The target is the head fiber protein.

Target sequence: MSYNTKNYTEQGGEKTVIGGVLEIKEGASVMGLPVAENQADSTATDVAGLVTDFNALLAKLKAAGLMEAD

Starting minibinder sequence: SSPEEELARALLRMAVAAVRVSTAGHIRAAQALIASNASRATRKAITYAILAGKRSDVKTLLTFARDPKDRARLRKLLRKIQKGMEQVANS

Folding the sequences together gives this model.
């Protein structure tokens, strides 16, 4: 509820205080923080990014003339 | 999640980061190969070596990956790499 004074944001939005519990459940995403464990998990499905990198590599190797010719 | 699952995710993240760095280097090497007057034999050898290294990298990533989507992506990539190696070997 909004009446838990242990957790509050100061006027102007510069500071938020977590004096109680902030629960971030497994699999949740937190945006706007430096690399957090949960944020890293949600954005670090880096395997998809790795596949993009590998496909770029394969395209370059094809342009070098060995994979498309044969 | 369990401590074992958390460790596996951390190891995968670290391994993927390392492989992405090396892959950027291989992309630059492939670009240099395109710009060069390298012989067909040299192009074949360099291409095969790059693909063999990436095949090994993907096999290593599969030892850490637990997410079925990630595993499926890696297996598909492995098949692409193996097909490319066969094409180079037969060229």
């Amino acid at each position: 509820m909004s009446y838990n004074t242990k957790n509050y944001t100061e006027q102007g939005g510069e500071k938020t205080v977590i004096g109680g519990v902030l629960e971030i459940k497994e699999g949740a995403s937190v945006m706007g923080l430096p690399v957090a464990e949960n944020q890293a998990d949600s954005t670090a499905t880096d395997v998809a990014g790795l596949v993009t990198d590998f496909n770029a590599l394969l395209a370059k190797l094809k342009a070098a003339g060995l994979m498309e010719a044969d | 999640s369990s401590p074992e699952e958390e460790l596996a995710r951390a190891l995968l993240r670290m391994a993927v980061a390392a492989v992405r760095v090396s892959t950027a280097g291989h992309i630059r090497a492939a670009q240099a190969l395109i710009a060069s007057n390298a012989s067909r034999a040299t192009r074949k050898a360099i291409t095969y070596a790059i693909l063999a290294g990436k095949r090994s990298d993907v096999k290593t990533l599969l030892t850490f990956a637990r997410d079925p989507k990630d595993r499926a992506r890696l297996r598909k990539l492995l098949r692409k790499i193996q097909k490319g190696m066969e094409q180079v070997a037969n060229s």

All structures and outcomes here are computed predictions, not laboratory measurements.

The first mutant carries glutamate in place of Arg9 in binder helix 1. The starting design, the initial parent, cannot be placed reliably on the target, so its contacts are unknown. The mutant is predicted to bind more loosely. Its placement is also uncertain, leaving the cost of the charge reversal unexplained.

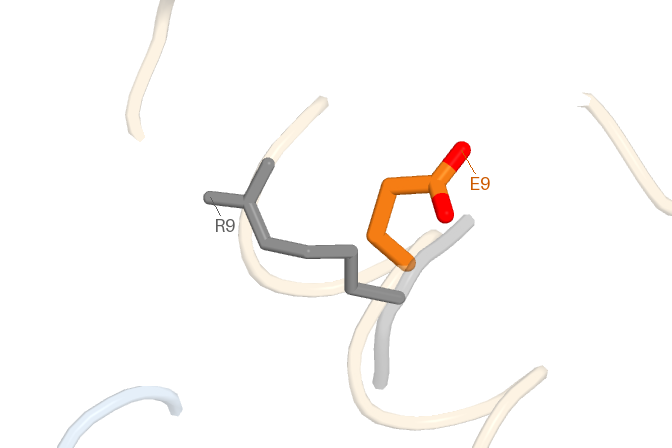
Glutamate (orange) in place of Arg9 (gray), with no target residue (otherwise blue) near enough to draw. Dashes in these pictures mark polar contacts in a single prediction; a bond that most other predictions lack is treated as absent in the text.

Tyrosine in place of Arg40, whose contacts are likewise unknown, alters helix 2. For this mutant, predicted affinity declines. Trading a charge for an aromatic ring yields no defined interface.

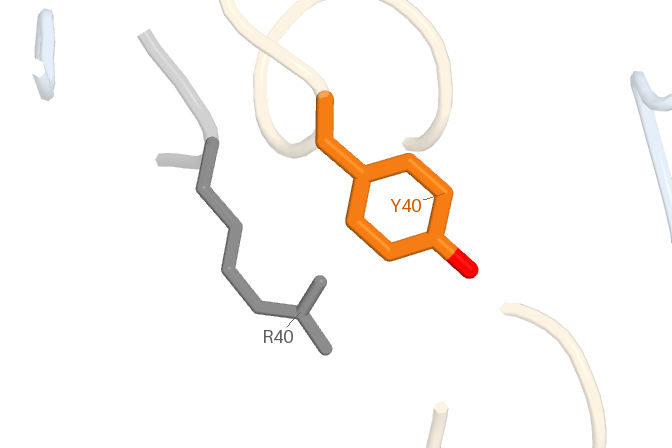
Tyrosine in place of Arg40, with no target residue nearby.

Phenylalanine in place of Val16 enlarges a helix 1 side chain with no assignable partners. Engineered into the parent, the mutation loosens modelled binding. The complex remains too uncertain to suggest why.

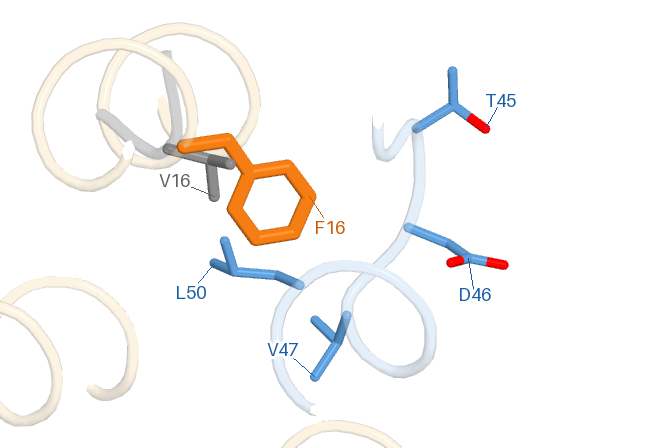
Phenylalanine in place of Val16, beside target Thr45, Asp46, Val47 and Leu50.

Histidine in place of Arg13, one turn earlier, also changes a residue of unknown role. The binder is expected to be looser than the parent, and again has no dependable placement.

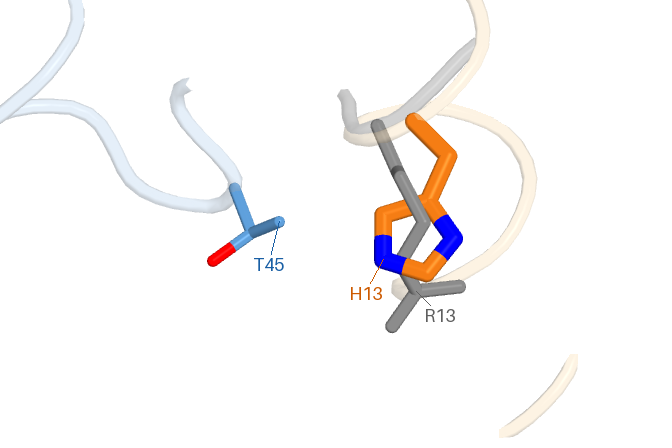
Histidine in place of Arg13, beside target Thr45.

Phenylalanine in place of Asp70 removes a helix 3 charge whose partners are undetermined. Computed affinity declines, with no trustworthy contacts to interpret.

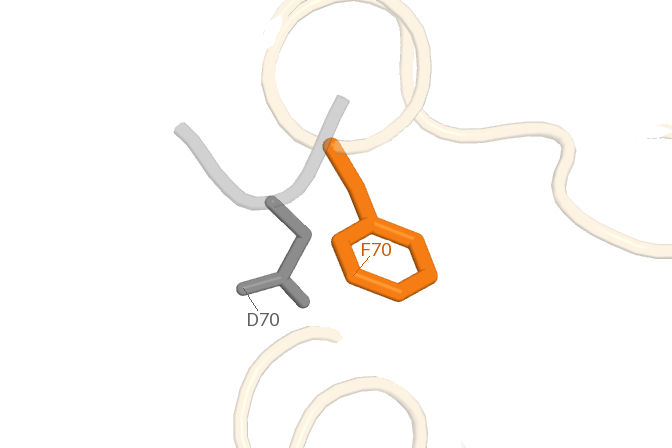
Phenylalanine in place of Asp70, with no target residue in range.

Methionine in place of Lys54 alters helix 2, where the lysine has no established contacts. The mutation is predicted to tighten binding greatly, and this mutant becomes the parent. The complex is now well defined, with binder Met54 against target Phe54, Leu57 and Leu58. This hydrophobic helical face probably accepts a flexible, nonpolar chain far more readily than a lysine, whose charge would be costly to bury.

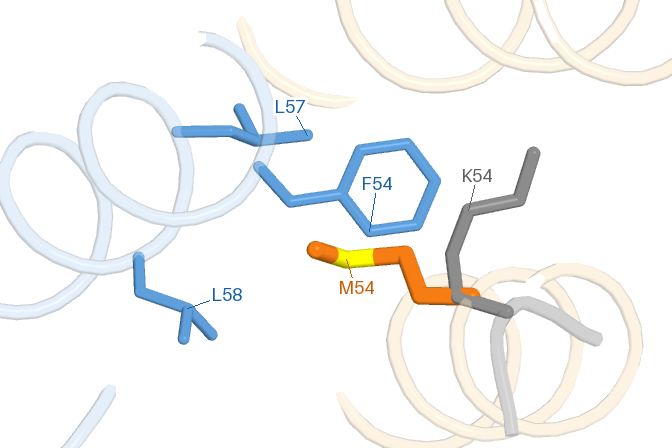
Methionine in place of Lys54, beside target Phe54, Leu57 and Leu58.

Alanine in place of Met54 truncates the side chain covering that patch. The binder is predicted to be looser than the parent. Alanine reaches only target Phe54, although binder Ile50 now meets target Leu57 and binder Leu51 meets target Leu61. These gains apparently cannot replace the reach of methionine, which stays.

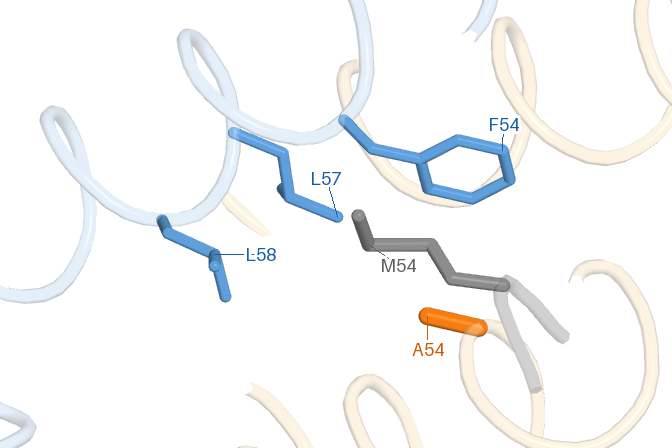
Alanine in place of Met54, beside target Phe54, Leu57 and Leu58.

Leucine in place of Thr23 changes a helix 1 residue resting against target Phe54. Predicted affinity improves, and the mutation is carried forward. Leucine keeps that contact and adds target Asp53. A larger side chain without a hydroxyl plausibly covers the aromatic ring better.

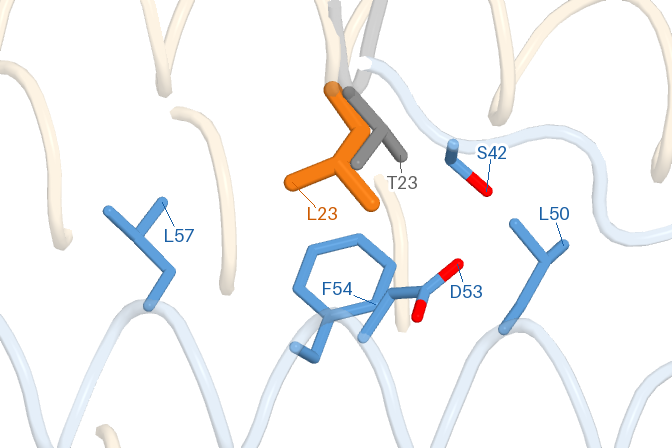
Leucine in place of Thr23, beside target Ser42, Leu50, Asp53, Phe54 and Leu57.

Tyrosine in place of Gln31 removes a helix 1 amide that hydrogen-bonds to the backbone of target Gln39 and lies against target Lys60. The mutation preserves modelled binding and is not retained. Tyrosine contacts target Asn38 and Lys60, so ring packing may offset the lost bond.

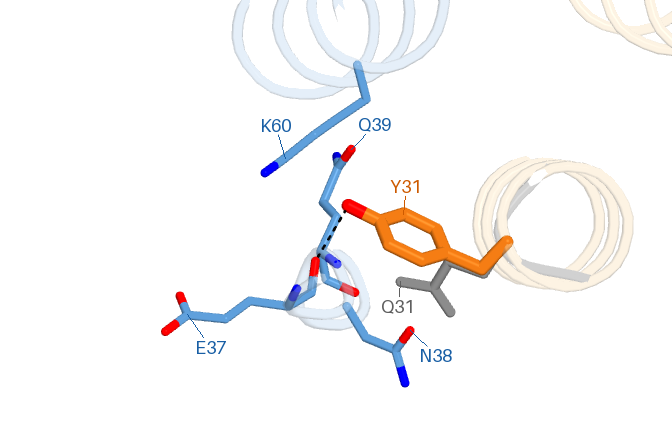
Tyrosine in place of Gln31, beside target Glu37, Asn38, Gln39 and Lys60.

Histidine in place of Gln31 substitutes a smaller ring for the same hydrogen-bonding glutamine. Predicted binding is on par with the parent. Histidine contacts only target Asn38, suggesting that the glutamine's interactions with this loop contribute little overall.

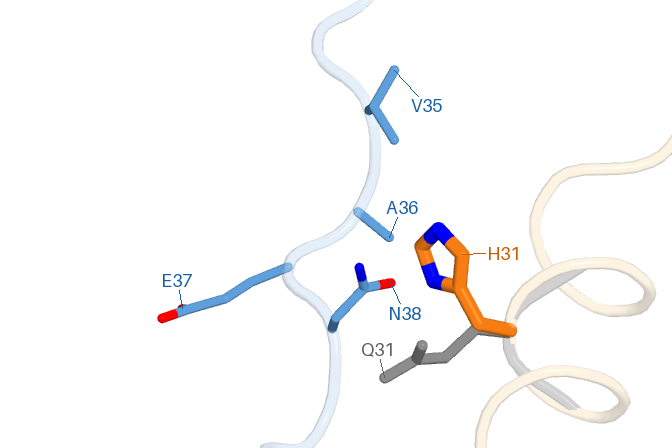
Histidine in place of Gln31, beside target Val35, Ala36, Glu37 and Asn38.

Asparagine in place of Arg28 alters a helix 1 residue that forms a salt bridge with target Asp41. Computed affinity holds steady, and the parent keeps arginine. Asparagine finds no lasting partner, and binder Gln31 loses its backbone hydrogen bond. Competition from water may leave both polar links worth little.

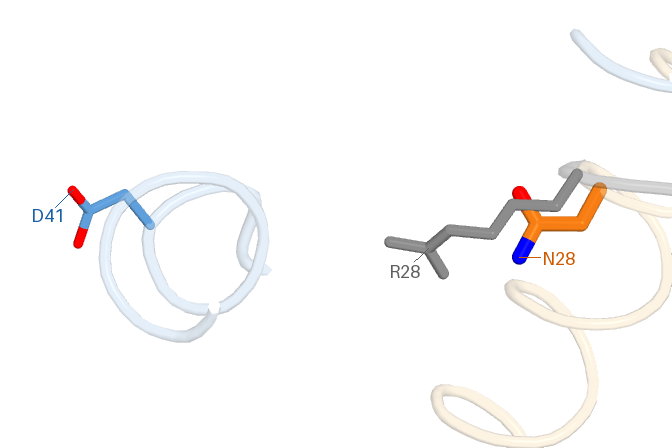
Asparagine in place of Arg28, beside target Asp41.

Alanine in place of Glu6 neutralizes an early helix 1 position with no persistent target contact. The mutation is expected to preserve binding. Alanine also makes no stable contact, consistent with a site outside the interface.

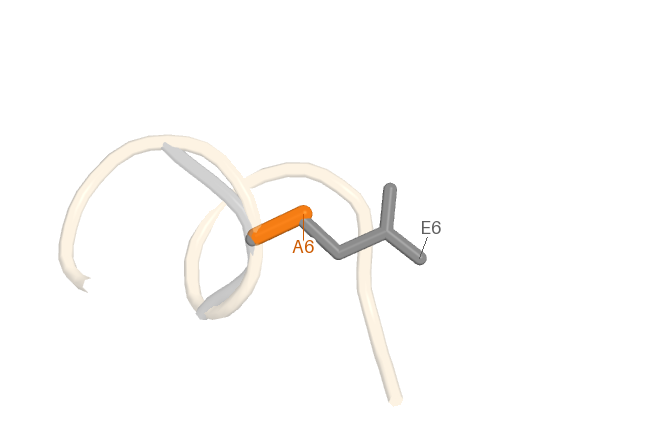
Alanine in place of Glu6, with no target residue close by.

Phenylalanine in place of Val19 enlarges a helix 1 residue seated against target Leu50 and Phe54. Modelled binding matches the parent, which is kept. The ring only grazes those residues. Binder Val16, Leu23 and Val58 gain contacts with target Val47, Leu57 and Phe54, respectively, while binder Lys80 leaves target Leu58. The extra bulk seems to redistribute packing without improving it.

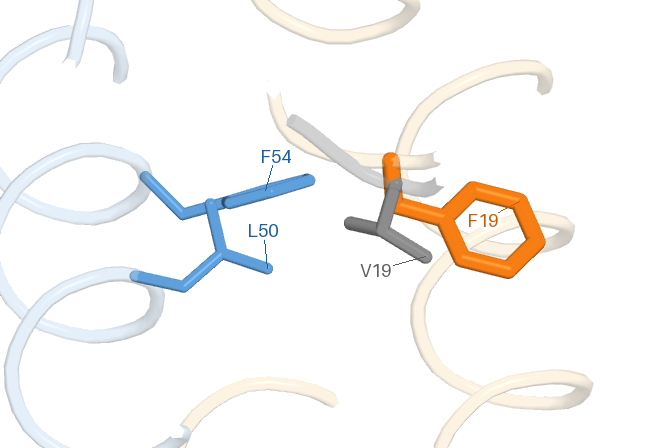
Phenylalanine in place of Val19, beside target Leu50 and Phe54.

Tryptophan in place of Asp57 changes a helix 2 residue that abuts target Phe54. Predicted affinity declines sharply. Tryptophan scarcely engages Phe54, though binder Val58 now reaches it. Binder Gln31 loses its bond to target Gln39, and binder Leu74 and Lys80 part from target Val51 and Leu58. Such scattered losses suggest that the indole fits poorly and shifts the whole binder.

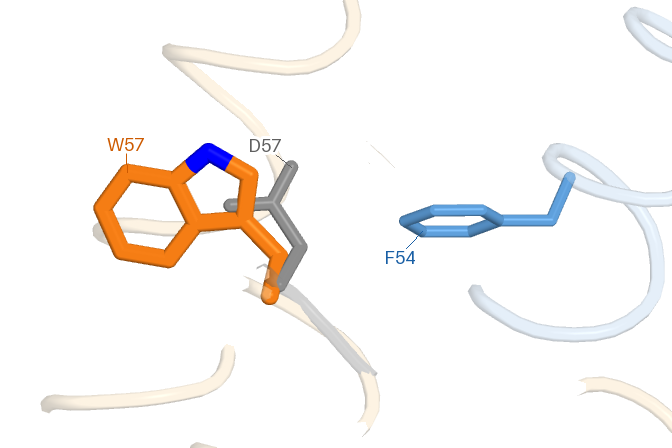
Tryptophan in place of Asp57, beside target Phe54.

The next mutant combines glutamate in place of Leu11 and asparagine in place of Ala24, both in helix 1, with arginine in place of Lys59 in helix 2. Of the old residues, only Ala24 meets the target, brushing Asp41. Together the mutations tighten predicted binding, and all three enter the parent. Binder Asn24 lies against target Asp41 and Ser42 and hydrogen-bonds to the Ser42 backbone, while Glu11 and Arg59 make no sustained contact. An amide pairing with the loop backbone is a plausible cause, but no mutant isolates it.

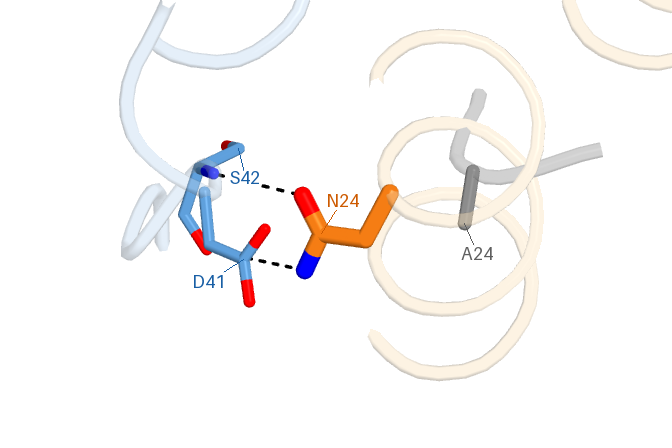
Asparagine in place of Ala24, beside target Asp41 and Ser42.

Isoleucine in place of Ala30 in helix 1 accompanies valine in place of Gly84 and arginine in place of Gln87 in helix 3. In the parent, Ala30 skims target Leu57 and Leu61, Gly84 skims target Met67, and Gln87 rests on target Glu68. The binder is predicted to be looser. Ile30 and Val84 firm up those light contacts and binder Val88 joins target Met67, but Arg87 disengages and binder Ile81 loses target Leu58. Added bulk may displace helix 3, although no single mutation can be blamed.

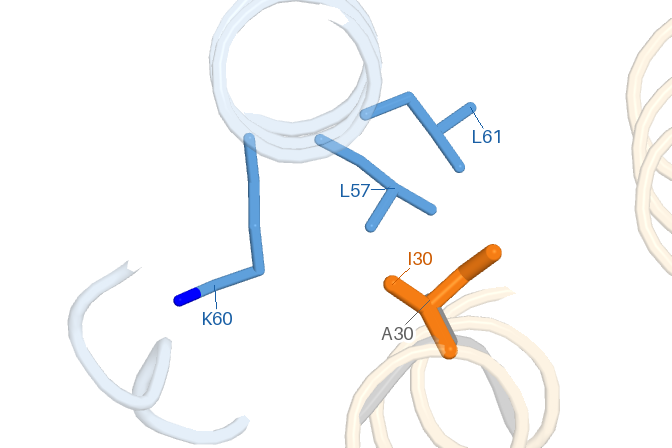
Isoleucine in place of Ala30, beside target Leu57, Lys60 and Leu61.

Alanine in place of Val19 shrinks the side chain adjoining target Leu50 and Phe54. Predicted affinity holds steady, and valine stays. Alanine retains only a glancing contact with Leu50, while binder Val58 meets target Phe54, perhaps compensating.

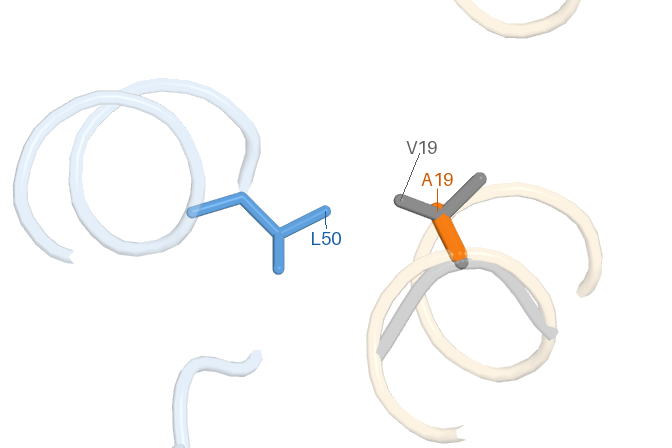
Alanine in place of Val19, beside target Leu50.

Another mutant has glutamine in place of Asn24, asparagine in place of Arg28 and asparagine in place of Met54. The old residues engage, respectively, target Asp41 and Ser42, the Asp41 charge, and the patch of Phe54, Leu57 and Leu58. Engineered into the parent, the mutations loosen computed binding. Gln24 hydrogen-bonds to target Asp41 and the Ser42 backbone, but the salt bridge disappears and Asn54 reaches only target Phe54. Binder Arg20 trades its backbone bond with target Ala44 for contact with Leu50, binder Val58 gains target Phe54, and binder Lys80 loses target Leu58. Since Asn28 alone is neutral in an earlier parent, the short, polar Asn54 is the likeliest cause, though it is not tested separately.

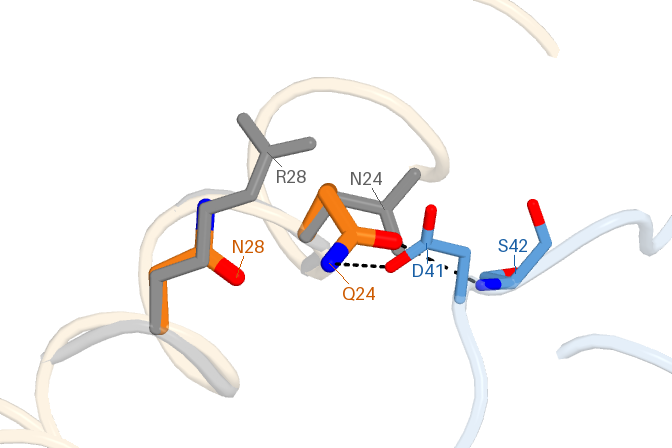
Glutamine in place of Asn24 and asparagine in place of Arg28, beside target Asp41 and Ser42.

The best design carries Glu11, Leu23, Asn24, Met54 and Arg59, and is predicted to bind far better than the start.

Final sequence: SSPEEELARAELRMAVAAVRVSLNGHIRAAQALIASNASRATRKAITYAILAGMRSDVRTLLTFARDPKDRARLRKLLRKIQKGMEQVANS

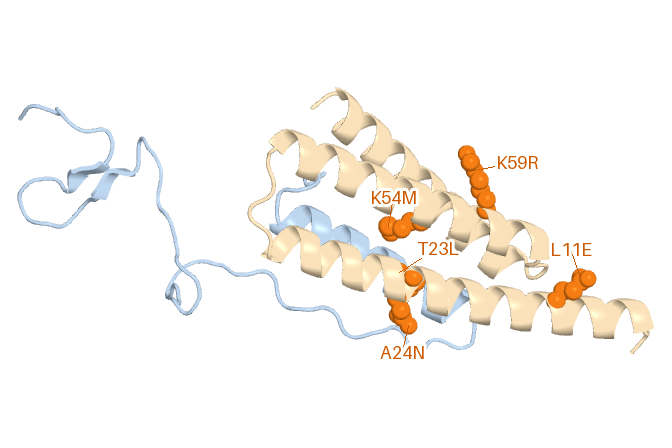
The final complex, with the target pale blue, the binder pale orange and the mutated side chains as orange spheres.

The predictions favor, above all, nonpolar coverage of target Phe54, Leu57 and Leu58. Binder position 54 does best with a long, flexible hydrophobic chain, methionine outperforming lysine and alanine, and position 23 prefers leucine to threonine. In the final model, binder Val16, Leu61, Leu74, Leu77 and Ile81 extend this packing along the target helix from Val47 to Leu58. At the target's Asp41–Ser42 loop, an amide at binder position 24 supplies a backbone hydrogen bond, although its benefit appears only in combination. Binder positions 19, 28 and 31 tolerate the replacements tried without gain.

The predictions disfavor a charged or short side chain at binder position 54, tryptophan at 57, and the combined enlargement of 30, 84 and 87. Added bulk appears to help only where it leaves the surrounding packing largely intact.